The binder covers a patch of the ascorbate-specific PTS system EIIA component from Bacillota. One side of the patch is a helix bearing aliphatic, polar and charged side chains. Beside it lie a short strand and several loops, rich in isoleucine, proline and asparagine.

Target sequence: MQIVAKENIRLGVRAAGWEEAIREAGRLLLQSGQIREAYIDHMIQSVKTLGPYIVIIPGVAIAHARPDETVLAEGVSVITLEKAVAFGNPDNDPVDIVWAFAARSNNGHLETIARLSRFLENDRDLALLRQASDADFAYRLINRTAQP

Starting binder, a 93-residue minibinder: MSEIEKIAEEIRELLKDEDLADIVIEFLERLLEDESYLNHMRKAAERRNKRAFMGWMELGFIDISYRISDEQYEKLFELFLKFIEAVSKAKKQ

Co-folded model of the target and the binder:
């Protein structure tokens, strides 16, 4: 079972700031038919309302929003940024890896997030992802280390 | 009654909404089973990184901050800190 589908991975993305970075990660879910466009706006609004809580470890953000009818299927995407951007989290900025996550319920996603947390705990694999230029390599890296 | 069980009861009393409490308790139960998730939250707590800790909480039960008062959220945050400490202590035994 994989964390992220290959079509939901995009490396070396240019974004002027955190809002554009979330949009680019969300567009992968949109293009895969997993969300409606409004879910992207919901993810951005969550950061505006609650602050940059989504920057959960140094350099990594996980964008997400309330599950509602704009989520068509559960999904995960990830982008790496050509240049890191500030989200306003002084302890964990700047960010160069942005995940987007869409869930169908408030707690039905816990297994997926647990697998992602295991990947994020591996500093070496994170460093390899940051340097990756080949989507096939990134796909294998992320999904190989998700295993218990 | 263990400290972990006592904290879970305090969370149920704090929220009072059975559906919300069930969401939070399910997340707590997952933390007992998932060393990596627990480790991320522990590191955030040790670094006093309140926003990162809040981020891990919000991932566990998306959107709860919109469903409770700011006062309830602050108390829930403190109970989660106590829970993380209690779980870490119990696992070292």
């Amino acid at each position: 079972m994989q964390i992220v589908a290959k079509e939901n991975i995009r490396l070396g993305v240019r974004a002027a700031g955190w809002e554009e970075a979330i949009r680019e990660a969300g567009r992968l879910l949109l293009q895969s038919g997993q969300i409606r466009e409004a879910y992207i706006d919901h993810m951005i609004q969550s950061v505006k309302t609650l602050g940059p809580y989504i920057v959960i470890i140094p350099g990594v953000a996980i964008a997400h929003a309330r599950p509602d009818e704009t989520v068509l299927a559960e999904g995960v995407s990830v982008i790496t940024l050509e240049k890191a951007v500030a989200f306003g989290n002084p302890d964990n900025d700047p960010v160069d890896i942005v995940w987007a996550f869409a869930a169908r319920s408030n707690n039905g996603h816990l297994e997926t997030i647990a697998r992602l947390s295991r990947f994020l705990e591996n500093d070496r694999d994170l460093a390899l992802l940051r340097q990756a230029s080949d989507a096939d390599f990134a796909y294998r890296l992320i999904n190989r280390t998700a295993q218990p | 009654m263990s400290e972990i069980e006592k904290i879970a009861e305090e969370i149920r009393e704090l929220l009072k909404d059975e559906d919300l409490a069930d969401i939070v308790i399910e997340f707590l139960e997952r933390l007992l089973e998932d060393e990596s998730y627990l480790n991320h939250m522990r590191k955030a707590a040790e670094r006093r990184n309140k926003r990162a800790f809040m981020g891990w909480m919000e991932l566990g039960f998306i959107d709860i901050s919109y469903r409770i008062s700011d006062e309830q959220y602050e108390k829930l945050f403190e109970l989660f800190l106590k829970f993380i400490e209690a779980v870490s202590k119990a696992k070292k035994q």

Structures and outcomes alike come from computation, not from experiment. Each step makes one or more substitutions in the incumbent, the best design so far, and is compared with it.

## Step 1: E26G

Does E26G weaken or strengthen the binder's association with the target?

Prediction: It does neither, and the incumbent stays. Glu26, in the binder's second helix, hydrogen-bonds to target Asn107 and rests against Leu110. Glycine keeps neither contact, which suggests that the glutamate contributes little overall.

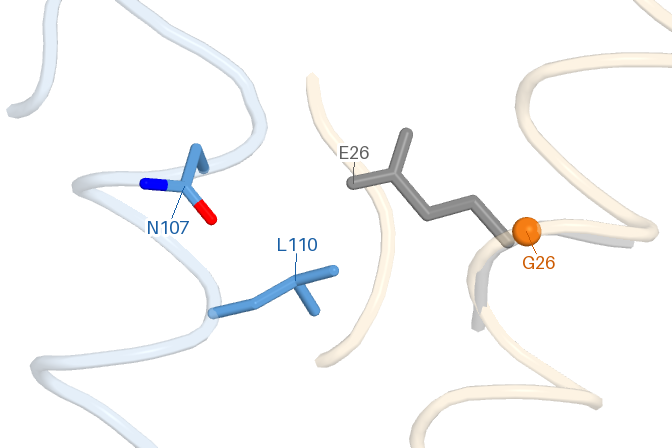
E26G beside target Asn107 and Leu110, with the old side chain gray, the new one orange and target residues blue. In every panel, a dashed line is a polar contact in that particular model; some don't hold up in repeat predictions, and the text doesn't count them.

## Step 2: Y37H, R51H, A52L, L59K

For binding, is this variant an upgrade or a downgrade?

Prediction: A large downgrade. In the incumbent, Tyr37 lies against target Ile113 and Ser117, Arg51 against target Pro52, and Ala52 against target Ile56. Binder Leu59 nestles among target Ile62, His64 and Ile113. The variant has no reliable pose, so its contacts are unknown. Burying lysine in that largely nonpolar pocket is a plausible cause, though the other substitutions may contribute.

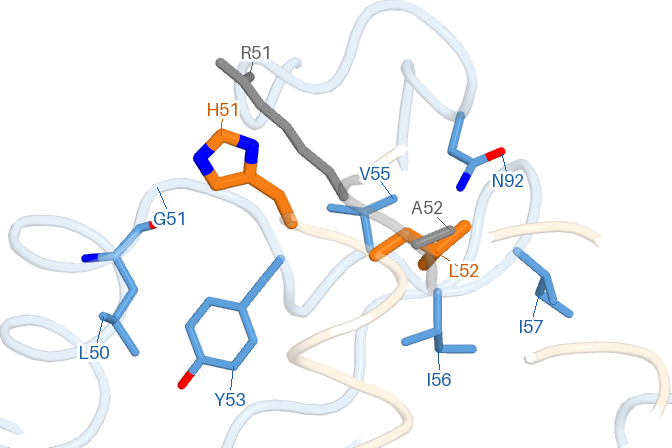
R51H and A52L, laid onto the earlier design's pose, near target Leu50, Tyr53, Val55 and Ile56.

## Step 3: E26R

A colleague thinks E26R binds more poorly than the incumbent. Is that so?

Prediction: No, it binds more strongly and becomes the incumbent. Arg26 leans on target Asn107, without glutamate's hydrogen bond or its contact with target Leu110. These contacts do not explain the gain. A positive charge may suit the neighbourhood of target Glu111, although no salt bridge appears.

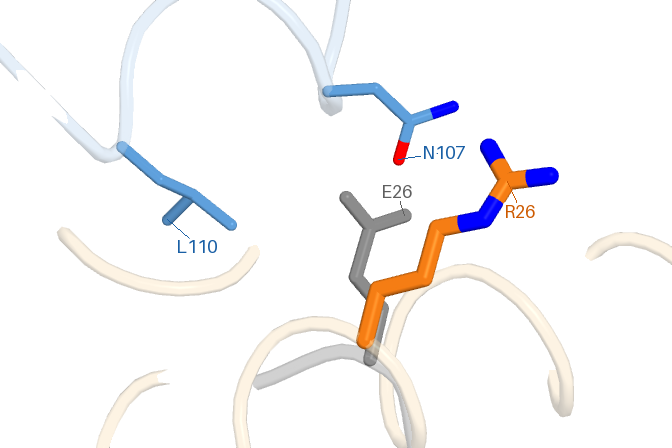
E26R with target Asn107 and Leu110.

## Step 4: D63A

Does D63A loosen or tighten the association?

Prediction: It loosens it. Asp63, in the loop after the binder's fourth helix, forms a salt bridge with target Arg66 and touches Pro67. Alanine sits against target Ser105 and Asn106 instead. These new contacts apparently cannot replace the charge pair, and the aspartate stays.

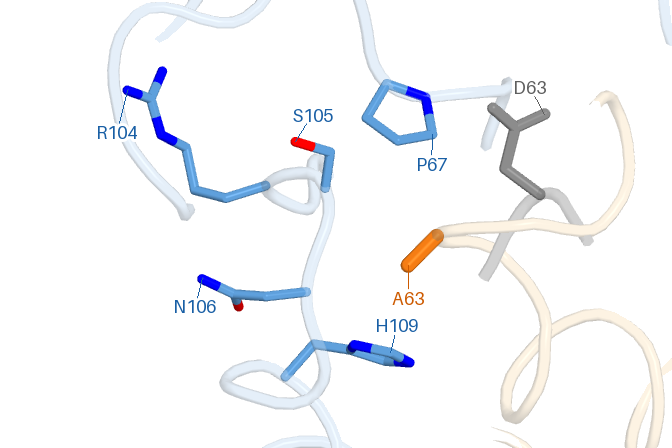
D63A, with the old binder laid onto the new pose, near target Pro67, Ser105, Asn106 and His109.

## Step 5: S36K, N39I

Is this pair an upgrade or a downgrade for binding?

Prediction: A large downgrade. Ser36 and Asn39, in the binder's third helix, both hydrogen-bond to target Glu121. Lys36 merely rests against target Arg118 and Glu121, while Ile39 hardly reaches the glutamate. Binder Lys43 gains a salt bridge to Glu121, but evidently this is not enough. The lost hydrogen bonds and a positive charge beside Arg118 may both cost something.

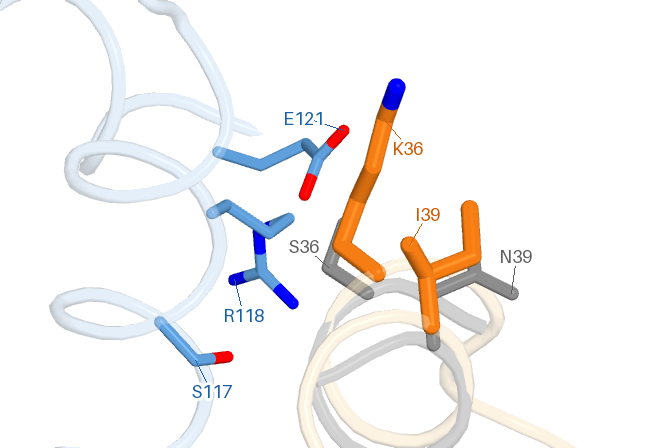
S36K and N39I facing target Ser117, Arg118 and Glu121.

## Step 6: N49T, G60P

Is a colleague justified in expecting poorer binding from this pair?

Prediction: Yes, binding is much poorer. The binder's loop residue Asn49 touches target Asp91, whereas Thr49 makes no lasting contact here. Gly60 only grazes target Asn106, His109 and Leu110, and proline adds just a brush with Ile113. Proline lacks a backbone NH and may distort the binder's fourth helix, but the effects of the two substitutions cannot be separated here.

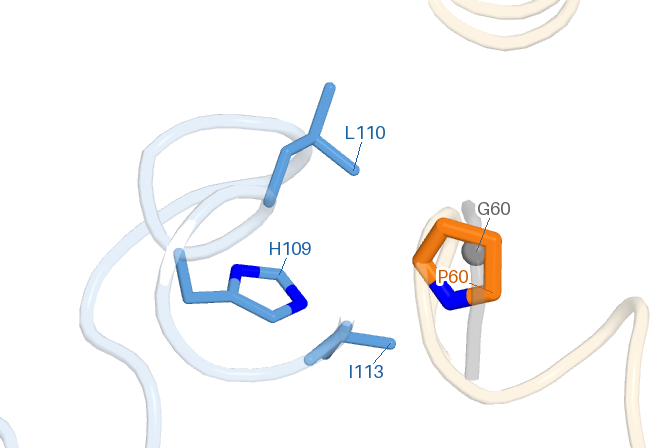
G60P near target His109, Leu110 and Ile113.

## Step 7: F27V, L59E

Do these substitutions weaken or strengthen the association?

Prediction: They weaken it greatly, leaving no dependable pose. Phe27 scarcely meets target Leu110, so its role may lie within the binder's fold. Leu59 fills the pocket of target Ile62, His64 and Ile113, and its backbone hydrogen-bonds to target His109. As in step 2, a charge at position 59 is suspect, but again it is not tested alone.

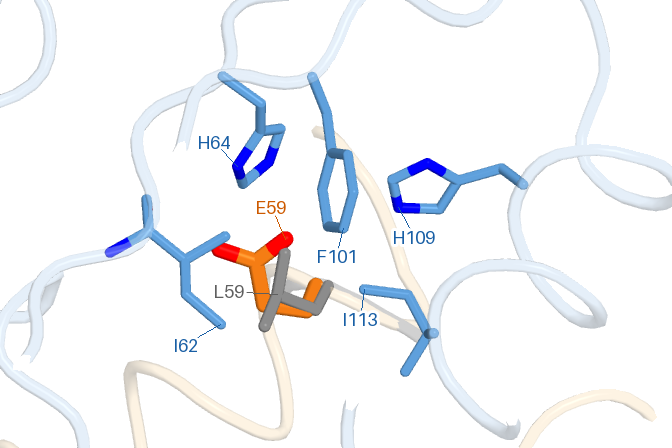
L59E among target Ile62, His64, Phe101, His109 and Ile113.

## Step 8: E58V, S65V

Do these two valines upgrade or downgrade binding?

Prediction: They downgrade it. Val58, in the binder's fourth helix, keeps glutamate's contact with target Tyr53 and adds His64. Val65, in the following loop, settles on target Leu50, which serine only skims. Meanwhile, binder Ile23 leaves target Asn106 and binder Arg30 loses its packing on Glu111. The cause is unclear, but extra nonpolar contact does not guarantee a better design.

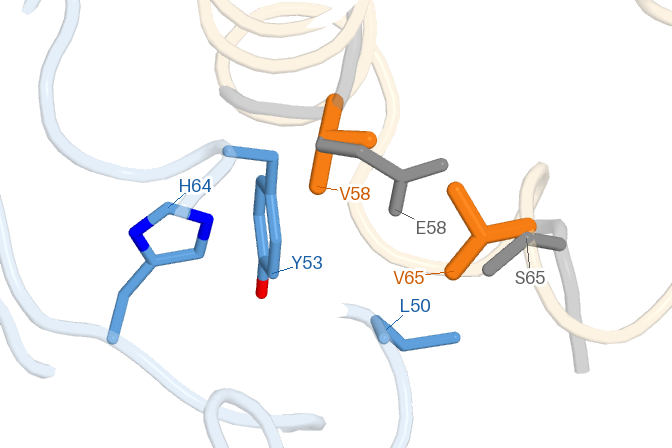
E58V and S65V with target Leu50, Tyr53 and His64.

## Step 9: R30F, R51M, M54L, I84V

A colleague suspects that this variant binds less well than the incumbent. Does it?

Prediction: No, it binds more strongly, and all four substitutions carry forward. Arg30, in the binder's second helix, pairs with target Glu111 but also sits near the like charge of Arg118. Phe30 gives up both interactions and lies on target Leu110, Ile113 and Ala114, a nonpolar face well suited to an aromatic ring.

In the binder's fourth helix, Met51 keeps the contact with target Pro52 and adds Tyr53, while Leu54 loses methionine's hold on target Leu50 and Tyr53. Binder position 84 has no steady target contact either way. Elsewhere, binder Ser36 gains hydrogen bonds to target Ser117. No single substitution can be credited.

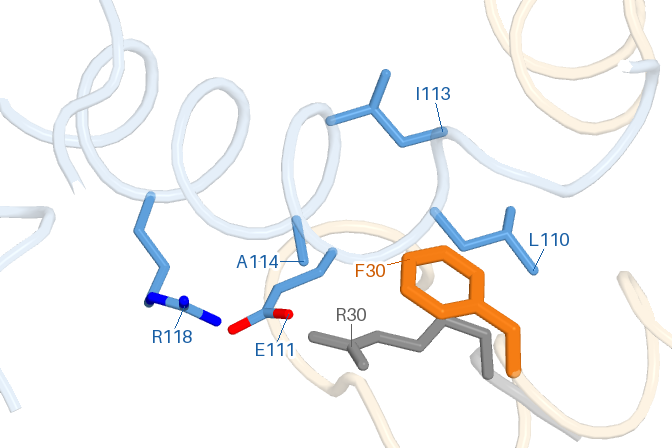
R30F with target Leu110, Glu111, Ile113, Ala114 and Arg118.

## Step 10: F30E, N39Q, N49H, F61D

Is the association weaker or stronger with this set?

Prediction: Far weaker, with no trustworthy pose. In the incumbent, Phe30 covers the nonpolar face of the target helix, Asn39 bonds to target Glu121, Asn49 touches target Asp91, and the Phe61 backbone bonds to target Asn106. Replacing both phenylalanines with acids probably sacrifices packing, and Glu30 could be repelled by target Glu111. The individual costs remain unknown.

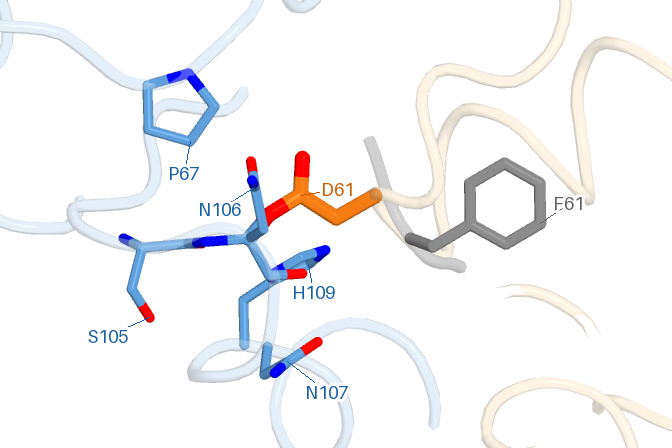
F61D near target Pro67, Ser105, Asn106, Asn107 and His109.

## Step 11: I23V

For binding, is I23V an upgrade or a downgrade?

Prediction: Neither; it is a sideways move, and Ile23 stays. Valine, in the binder's second helix, still touches target Asn106 but lacks the backbone hydrogen bond to Asn107. Binder Phe61 and Ile62 also lose backbone bonds to Asn106. This edge of the interface seems to tolerate small rearrangements.

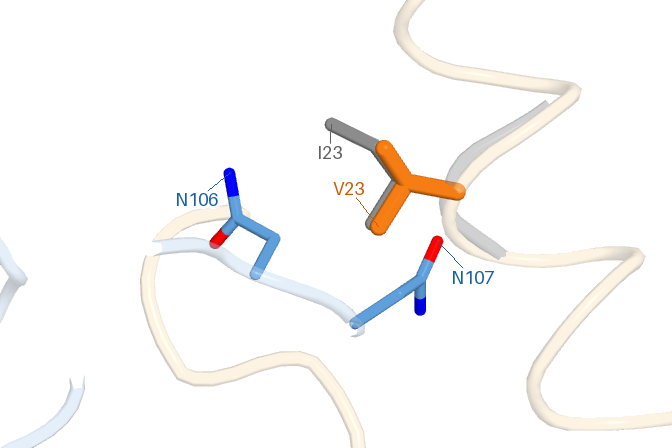
I23V beside target Asn106 and Asn107.

## Step 12: E58S, S65P

Would a colleague be correct to expect this pair to bind more poorly?

Prediction: No, it binds more strongly and becomes the incumbent. Ser58 retains the contact with target Tyr53 and adds a hydrogen bond to His64. Pro65 rests on target Leu50, where serine has no steady contact. Binder Leu54 now reaches target Tyr53, and binder Phe61 settles on Asn106 and Asn107 as binder Ile23 and Arg26 let go of them.

The valines of step 8 reach the same target residues, so the difference may lie in serine's hydrogen bond or in proline stiffening the loop. That comparison is tentative, since the incumbent has changed in between.

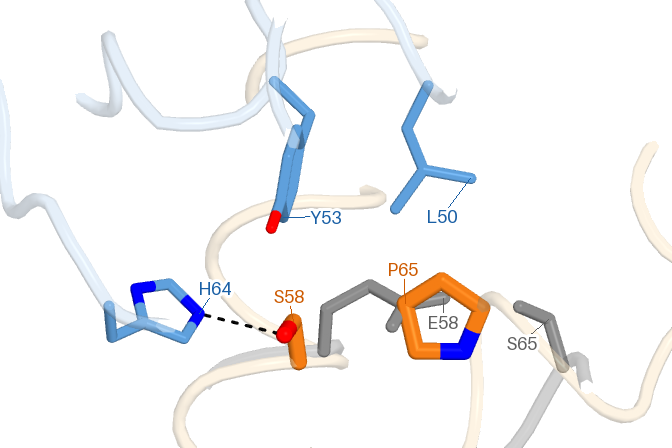
E58S and S65P with target Leu50, Tyr53 and His64.

## Step 13: W56F, Y66M

Does this pair weaken or strengthen the binder's hold?

Prediction: It weakens it greatly. Trp56, in the binder's fourth helix, lies against target Ile56, Ile57 and Ser117 and hydrogen-bonds to the Ile56 backbone. Phenylalanine still touches the isoleucines, but it has no ring NH to donate and loses Ser117. In the binder's loop, Met66 keeps tyrosine's contact with target Leu50 but not with Arg66. Binder Ser36 also loses hydrogen bonds. Nonpolar bulk alone seems a poor replacement for this pair of polar aromatics.

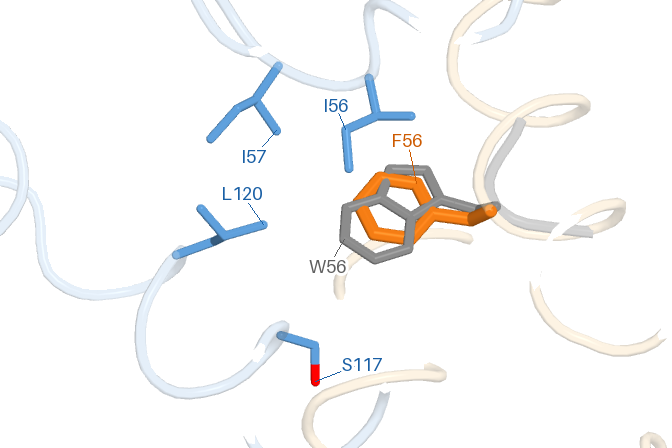
W56F with target Ile56, Ile57, Ser117 and Leu120.

## Step 14: Y37L, N49T

Is this variant an upgrade or a downgrade in binding?

Prediction: A downgrade. Tyr37, in the binder's third helix, rests on target Ile113, whereas leucine touches Ser117 instead. Binder Trp56 also slips off target Ile57. Thr49 meets target Asp91, as asparagine does. Poorer nonpolar packing is a possible cause, but either substitution could be responsible.

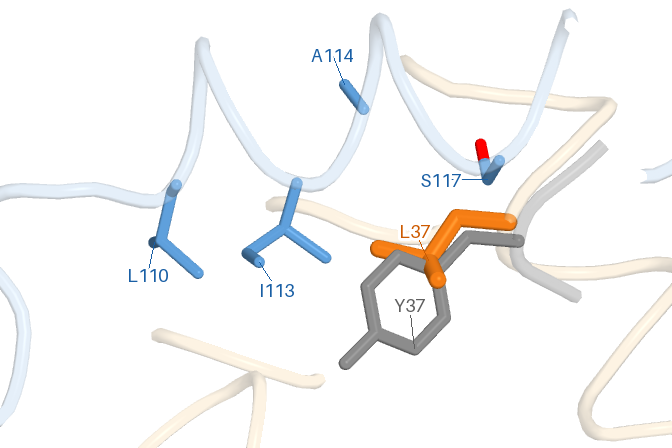
Y37L near target Leu110, Ile113, Ala114 and Ser117.

## Step 15: H40Y, W56Y, L59M, Y66W

A colleague expects these substitutions to impair binding. Do they?

Prediction: Yes, severely. Binder His40 hydrogen-bonds to the backbone of target Ser117 and touches Leu120 and Glu121; tyrosine shifts to target Ile57 and Glu121, bonding to the latter's backbone. Binder Tyr56 touches only target Ile56, without tryptophan's hydrogen bond. Met59 gives up target His64 but reaches Ile56 and Phe101, and Trp66 adds target Ser46 and Thr49.

Binder Ser36 also loses its bonds to target Ser117 and Arg118. As in step 13, disrupting the hydrogen bonds in this region may outweigh the new packing.

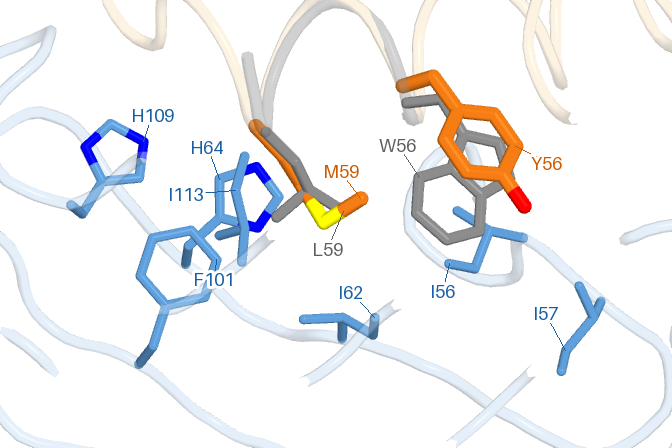
L59M and W56Y among target Ile56, Ile57, Ile62, His64, Phe101 and Ile113.

## Step 16: S36H, N49Y, G55Y, I62Q

Do these substitutions loosen or tighten the association?

Prediction: They loosen it greatly, and no credible pose emerges. In the incumbent, Ser36 bonds to target Ser117, Arg118 and Glu121, Asn49 touches target Asp91, and Gly55 sits just off target Tyr53 and Ile56. Binder Ile62 tucks among target His64, Arg66, Pro67, Asn106 and His109. Rings at binder positions 36 and 55 may not fit, and glutamine may suit the Ile62 site poorly, but these remain inferences.

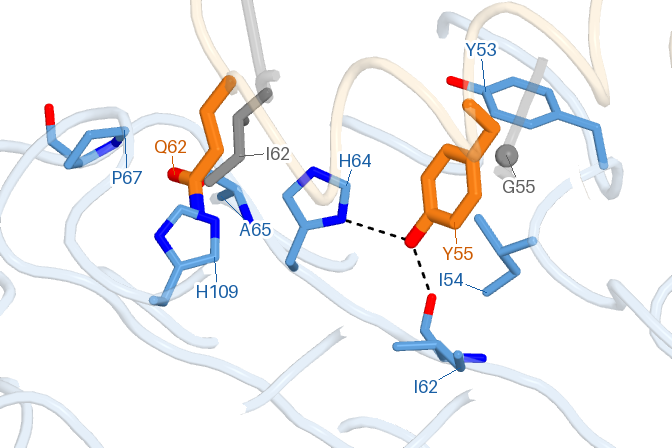
I62Q and G55Y near target Tyr53, His64, Pro67 and His109.

## Step 17: N49T

On its own, is N49T an upgrade or a downgrade for binding?

Prediction: A downgrade, so Asn49 stays. Both side chains touch target Asp91, leaving the loss unexplained by contacts. Branched threonine may suit the binder's loop less well. This substitution could account for the loss in step 14, so Y37L cannot be judged harmful from that result.

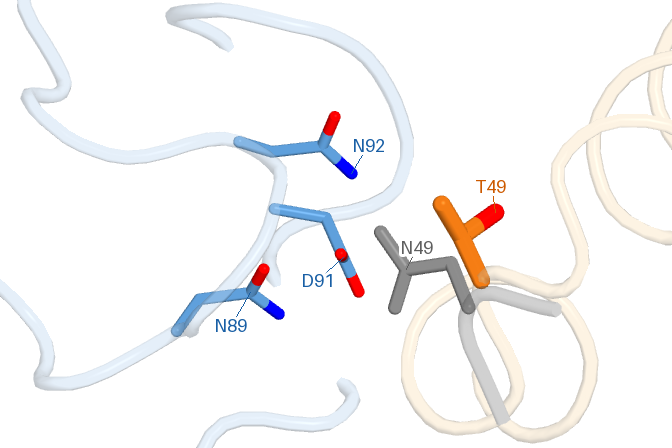
N49T beside target Asn89, Asp91 and Asn92.

## What the target wants

The best design is the variant from step 12, carrying E26R, R30F, R51M, M54L, E58S, S65P and I84V. Its interface is modelled with confidence, and it is predicted to bind far better than the starting binder.

Final sequence: MSEIEKIAEEIRELLKDEDLADIVIRFLEFLLEDESYLNHMRKAAERRNKMAFLGWMSLGFIDIPYRISDEQYEKLFELFLKFVEAVSKAKKQ

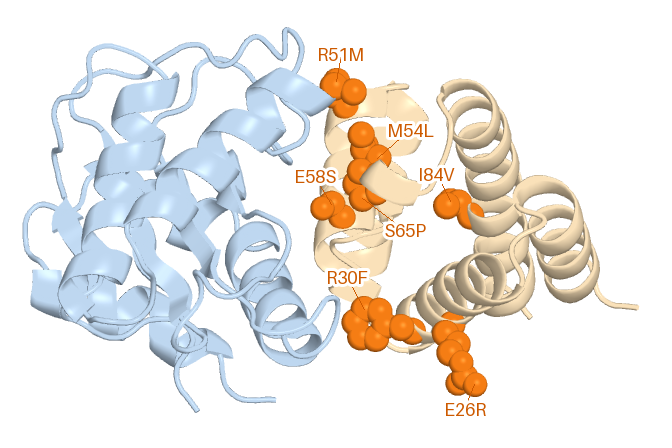
The final complex, with the target pale blue, the binder pale orange and side chains that differ from the start as orange spheres.

The predictions favor a nonpolar centre. Binder Leu59 fills the pocket of target Ile62, His64 and Ile113, with binder Ile62 next to it against target Pro67 and His109. Binder Trp56 supplies both packing and a hydrogen bond to the backbone of target Ile56. Binder Phe30 and Tyr37 cover target Leu110 and Ile113, while binder Met51, Leu54, Pro65 and Tyr66 cover the patch around target Leu50 and Tyr53.

Around that centre, they favor well-matched polar groups: binder Ser36, Asn39 and His40 for the stretch from target Ser117 to Glu121, a small hydroxyl at binder position 58 for target His64, and binder Asp34 and Asp63 opposite target Arg118 and Arg66. Single substitutions support arginine at binder position 26, asparagine at 49 and aspartate at 63. The other preferences rest on contacts or combined changes and are less certain.

With that caution, the predictions favor avoiding, in the binder, a charge at 59, acids at 30 and 61, bulky residues at 36 and 55, proline at 60, and any replacement for Trp56 that gives up its hydrogen bond.